Target, a putative anti-sigma regulatory factor (serine/threonine protein kinase) from Desulfonatronovibrionaceae: MSQPDSRGFSWMQMPARRESLHPIQEFVLKEASVRGMPGDVLQKIELVLEEVLLNIINYAYPETDSGEVQTGCREQDSGDFQIRIMDHGAPFDPLKRPDPDTGRPVQHREVGGLGIHLVKNMADRVEYTRQDGRNILDIVFNAVSSPGHKPAHKDASTSN

Starting minibinder: MRELFNKVNIVVEVDGKKIRIFRMLRLENPKSENYASILYAAVENLETGEIGYMVYLRYFDPKDGKLRQEIVFVKEESELDKVAEKLLKDVGFL

Folding the sequences together gives this model.
């Protein structure tokens, strides 16, 4: 879980700004596509990245706009696709978002709730670590969990 | 709208209720500085079995630069474009 092992990652560093969202998504989606991730997994990756990166932009570096975000991708030995997202902003764990149970009608819901649930349910594994002044979020997608994709060998993982 | 939707199987929880997204379409606006994305989804309420549709908008509010999210559920697929247009108008993008 700690970030001492960065072997095998391809990295992109961008300002933690709105303009960085699309380039980072394109980078990660290209890395995933080259590794054979199917279209439904690519859609999940795109949504997960949007939720995570928008939160980093919104919470990690308010109004100063001088912060950066580092996004790394690699294929684990199991064949799983790993995304690592790091920033030096204020401590922020997206996995511990406040309770979305506000009692408000779903049809006119304001900010909150859904994004964190999308991340937790679309990624096969998500882990947050705070280390050495960095927020580190690891997001893993199993290649074999997608319909229409050939199973790959994974430690303790199933293809379906 | 069906030719625009991709098949998926994503279970999420909203306000303690489990819904299953089984078709979705992300509408990108890569050149907009003021908002990020719109997601259209066909959903099943796993508690009731009801089928519905969802518009999920995420954007940076032009007034203060803060991230905002809007979620609206409708019963009919034909309502998706109207709801999305209304949301965009309400936040100042149309």

All structures and binding effects described here were predicted by computer, not measured.

## Variant 1: G65→A

G65→A, in the binder's fifth strand, was predicted to be tolerated. Glycine had only grazed the target's R18, and alanine grazed R18 and N58. The added methyl group apparently found little to rest against, and the starting design remained the baseline.

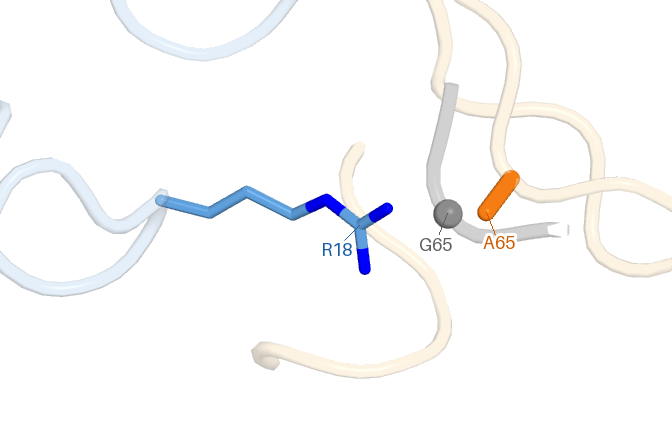
G65→A near the target's R18, with the old side chain in gray, the new one in orange and the target in blue. These views use one predicted model apiece and draw its polar contacts as dashes; a bond that most other predictions lack is treated as absent in the text.

## Variant 2: N6→L

With N6→L, in a loop near the binder's N-terminus, predicted affinity was higher. Asparagine had rested against the target's Q43, while leucine lay along D40, Q43 and K44, and the binder settled into a different position. These polar helix residues have nonpolar carbons in their stems, which leucine may have covered better. This variant became the baseline.

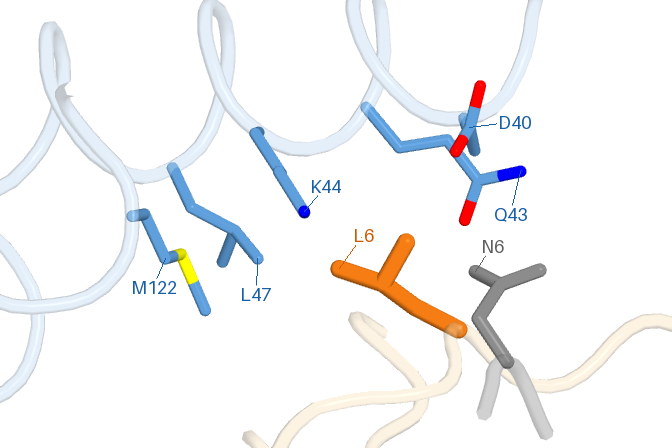
N6→L beside the target's D40, Q43 and K44, with the old binder superimposed on the new pose.

## Variant 3: Q69→R

The fifth-strand edit Q69→R was computed to be favorable. Glutamine had merely brushed the target's T102 and V111. Arginine formed a salt bridge with E51, hydrogen-bonded to N55 and leaned against V111, and the binder's Y56 gained a hydrogen bond to E51. A long, positive side chain seemed well suited to reaching this acidic helix. The edit was carried forward.

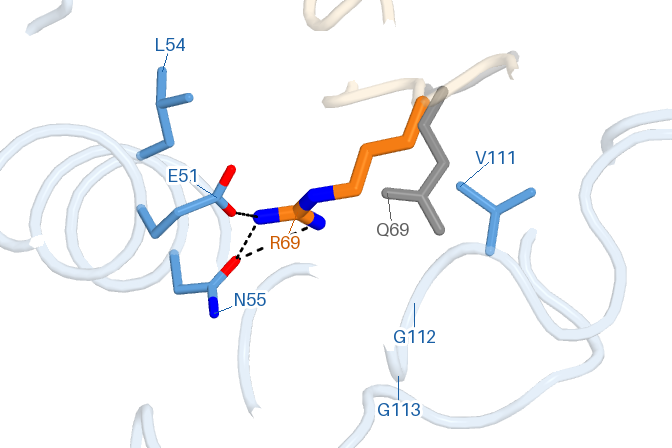
Q69→R with the target's E51, N55 and V111.

## Variant 4: N34→S

Predicted affinity was essentially unchanged by N34→S, in a binder loop. Both side chains made only glancing contact with the target's R18, so shortening this one probably cost little. The binder's E28 no longer sat near the target's similarly charged E46, but that brought no clear benefit. The baseline was kept.

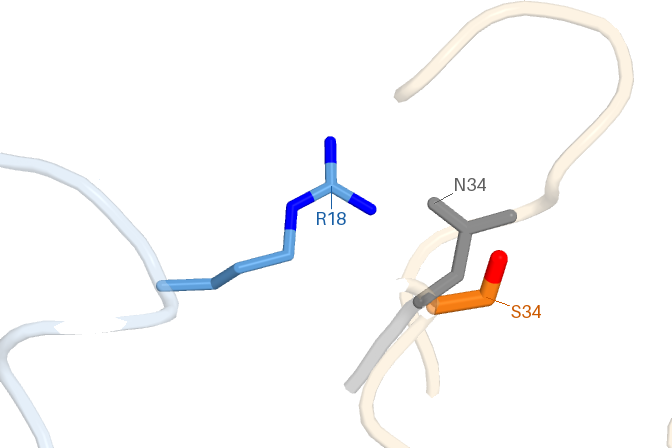
N34→S near the target's R18.

## Variant 5: R26→E

R26→E, in the second strand, was predicted to be severely damaging. Arginine had lain across the target's E46, L47 and E50, forming salt bridges with both glutamates. With the edit, the binder could not be placed reliably, so its new contacts were unknown. Repulsion from an acid facing this acidic patch was the likely cause, and R26 was retained.

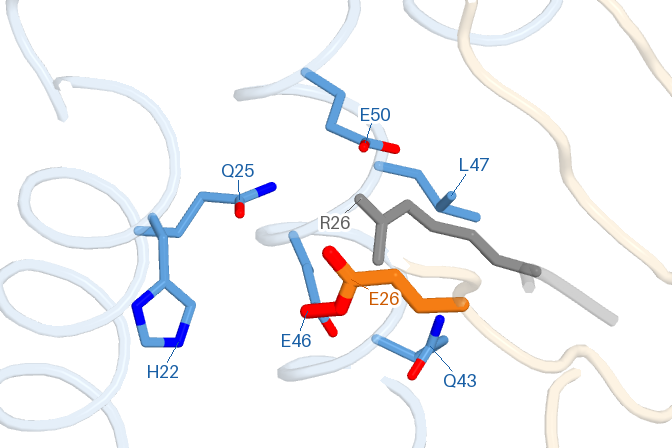
R26→E with the target's E46, L47 and E50.

## Variant 6: R69→S

The variant carrying R69→S was predicted to bind worse. Serine gave up arginine's links to the target's E51, N55 and V111, and only skimmed H108, R109 and E110. The binder also lost the hydrogen bond from Y56 to E51 and the salt bridge from R58 to E50, although its D15 paired with the target's R109. Like glutamine, serine lacked the reach and charge that probably made arginine useful here. The baseline kept R69.

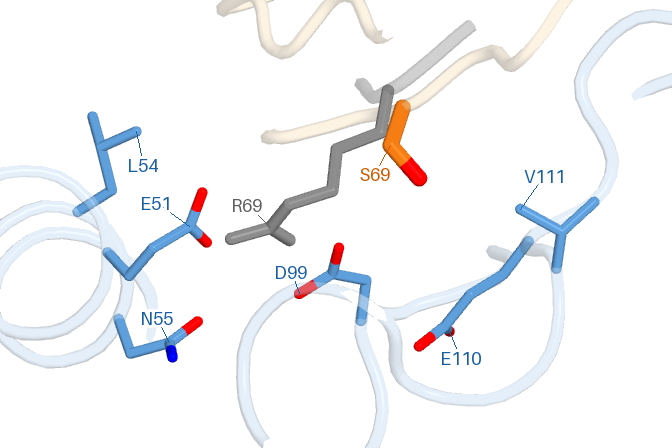
R69→S with the target's E51, N55, E110 and V111.

## Variant 7: N29→Y

N29→Y, in the loop after the second strand, was predicted to be advantageous. Asparagine had made no lasting contact, whereas tyrosine sat against the target's H22 and E46 and hydrogen-bonded to E46. The binder's R2 took over the salt bridge to E46 from R26, and its E3 backbone and L4 engaged the target's Q43. The gain may have come from both the new ring and this rearrangement. Y29 joined L6 and R69 in the baseline.

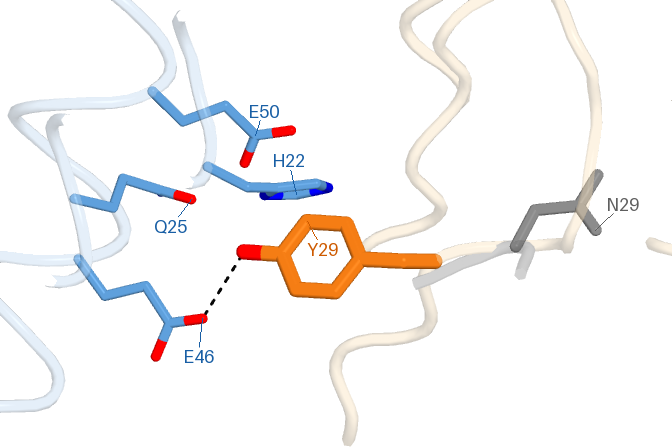
N29→Y beside the target's H22 and E46.

## Variant 8: Y56→M

Predicted affinity was far lower with Y56→M, in the fourth strand. Tyrosine had hydrogen-bonded to the target's E51 while nestling against E51, L114 and L118. Methionine kept only the L114 contact, and farther away the binder's N34 and Y35 lost contacts with the target's helices. The site seemed to need both a broad ring for the leucines and a hydroxyl for the glutamate, though this edit could not separate the two. It was discarded.

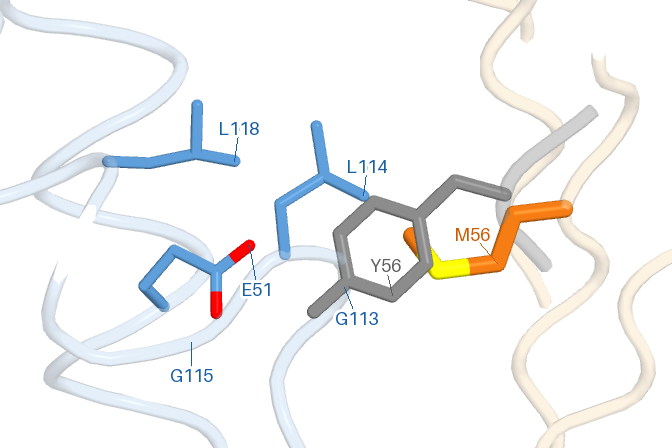
Y56→M with the target's E51, L114 and L118.

## Variant 9: I21→F

I21→F, in the second strand, left predicted binding about the same. Phenylalanine reached firmly onto the target's L114, which isoleucine had hardly met, but the binder's M54 lost its own contact with that leucine. One hydrophobic partner may simply have replaced another, and the baseline stood.

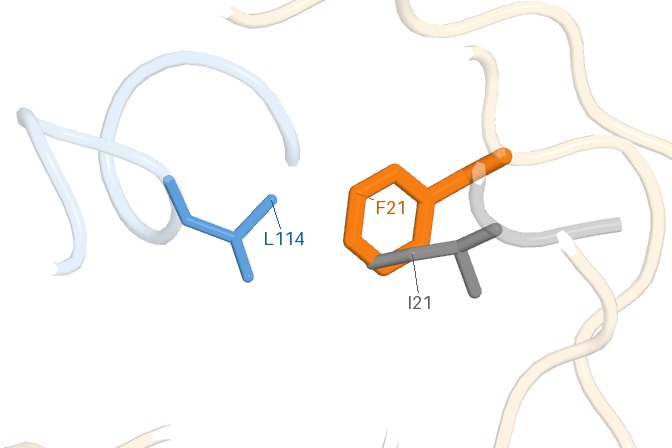
I21→F next to the target's L114.

## Variant 10: R58→E

The fourth-strand edit R58→E was computed to be strongly unfavorable. Arginine had formed salt bridges with the target's E50 and E51. Glutamate preserved the contact with L54 but put a negative charge beside both acids, presumably turning attraction into repulsion. The binder's R2, E3 and L4 also lost their hold on the target's E46 and Q43. R58 stayed in the baseline.

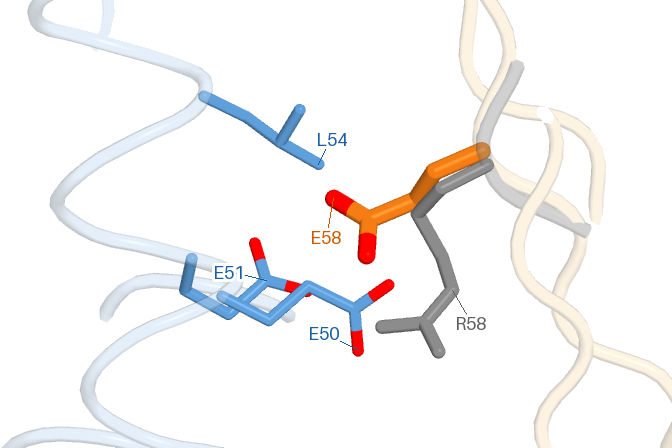
R58→E with the target's E50, E51 and L54.

## Variant 11: L67→I

L67→I, in the fifth strand, was predicted to be tolerated. Like leucine, isoleucine rested on the target's L54 and N58, and the backbone hydrogen bond to N58 persisted. Either branching pattern appeared to fit this surface, so the baseline retained leucine.

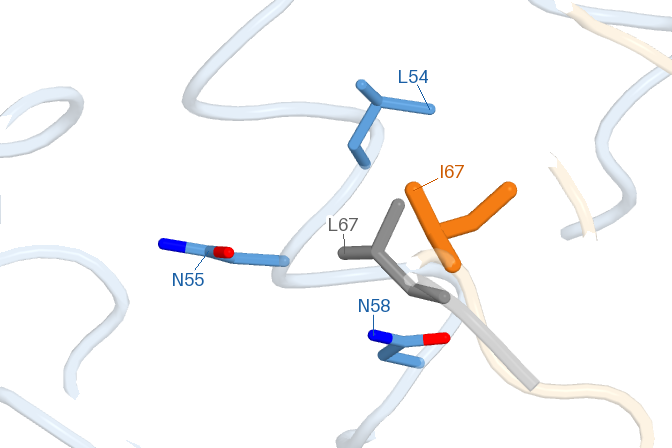
L67→I against the target's L54 and N58.

## Variant 12: D64→Q

No real change in affinity was predicted for D64→Q, in the loop before the fifth strand. Neither side chain engaged the target consistently, which probably explained why removing the charge mattered so little. The edit was not carried forward.

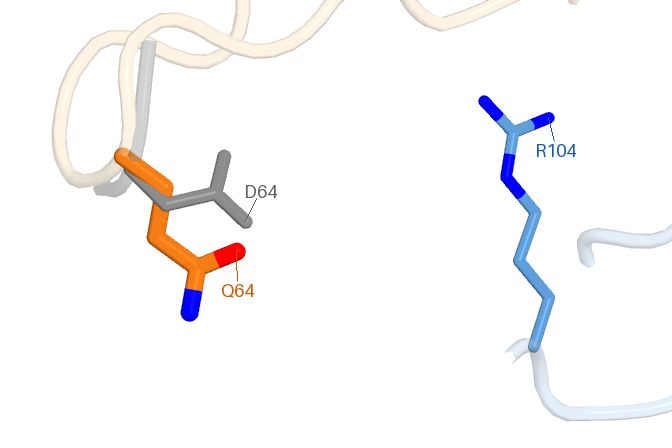
D64→Q and the target's R104.

## Variant 13: R68→D

With R68→D, in the fifth strand, the binder was predicted to bind worse. Arginine had sat near the target's R104, another positive residue, while aspartate touched and hydrogen-bonded to H108. That local exchange looked helpful and did not explain the result. Distant losses may have outweighed it: the binder's E3 and F5 lost backbone hydrogen bonds to the target's Q43, and its I10 left the target's H117. The baseline kept R68.

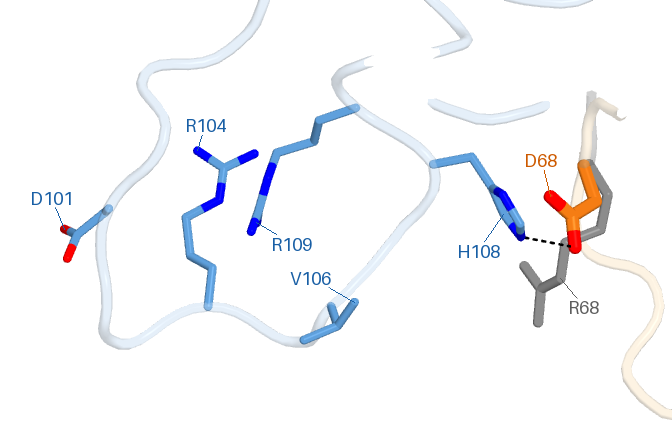
R68→D with the target's R104 and H108.

## Variant 14: L6→F

L6→F, in the N-terminal loop, was computed to be unfavorable. Phenylalanine stayed on the target's Q43 and reached M122, but gave up leucine's contacts with D40 and K44. The binder's I10 also lost touch with the target's H117. Since leucine had outperformed asparagine too, the site seemed to suit a medium-sized aliphatic group better than a small amide or a bulky ring. L6 was retained.

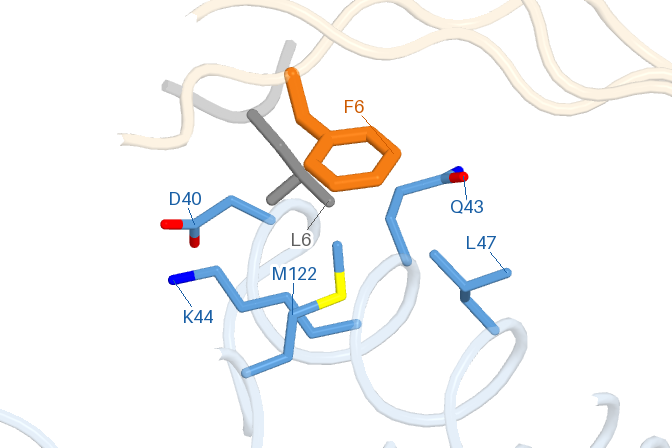
L6→F with the target's D40, Q43, K44 and M122.

## Variant 15: K7→T

K7→T, in the same loop, was predicted to be neutral. Neither lysine nor threonine maintained a contact with the target, so the change in length and charge probably had little to act on. The baseline was unchanged.

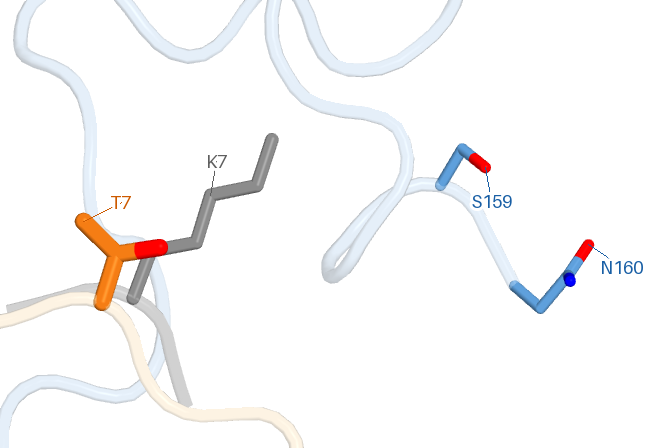
K7→T and the target's S159 and N160.

## Variant 16: N9→Q

Predicted affinity held roughly level with N9→Q, just before the first strand. Asparagine had lightly touched the target's N121, and with glutamine a backbone hydrogen bond to N121 appeared. That extra bond gave no evident advantage, and the edit was left out.

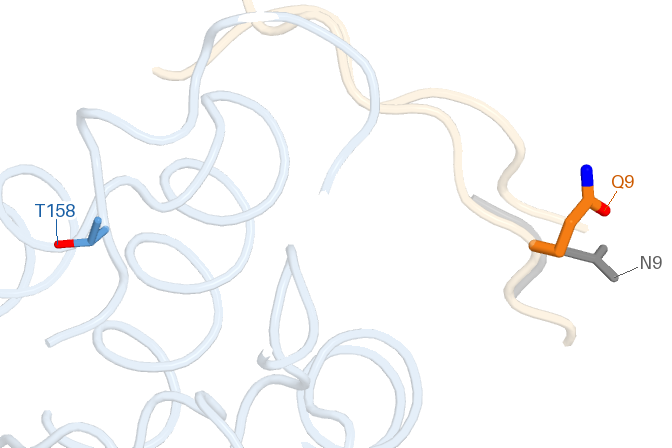
N9→Q and the target's T158.

## The final design and the target's preferences

The best design overall was variant 7, which combined N6→L, Q69→R and N29→Y. It was predicted to bind far better than the starting design, and its interface was modelled with confidence.

Final sequence: MRELFLKVNIVVEVDGKKIRIFRMLRLEYPKSENYASILYAAVENLETGEIGYMVYLRYFDPKDGKLRREIVFVKEESELDKVAEKLLKDVGFL

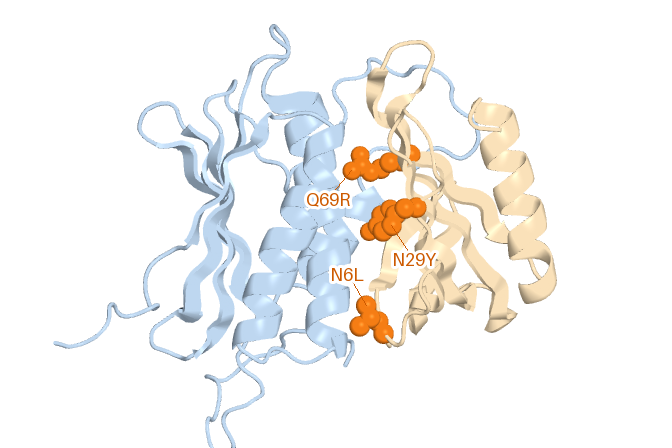
The final complex, with the target in pale blue, the binder in pale orange and the side chains that differ from the start as orange spheres.

The predictions favored positive and hydrogen-bonding side chains facing the target's acidic helix, at E46, E50 and E51. On the binder, that meant arginine at 58 to bridge E50 and E51, arginine at 69 to reach E51 and N55, and tyrosine at 29 to meet E46 and H22. Tyrosine was also preferred at 56, where it linked E51 to the hydrophobic patch at L114 and L118.

Around this polar center, the predictions favored leucine at binder position 6, against the target's D40, Q43 and K44, and accepted leucine or isoleucine at 67, against L54 and N58. The binder's I10, V12, Y35 and F60 also covered the target's helices in the final model, but were never varied. The edits tried at binder positions 7, 9, 21, 34, 64 and 65 made little predicted difference.

The predictions argued most strongly against glutamate at binder positions 26 and 58 and methionine at 56, although R26 was tested only before it ceded its salt bridge to R2. They also disfavored serine at 69, phenylalanine at 6 and aspartate at 68, where an attractive local contact came with losses elsewhere in the interface.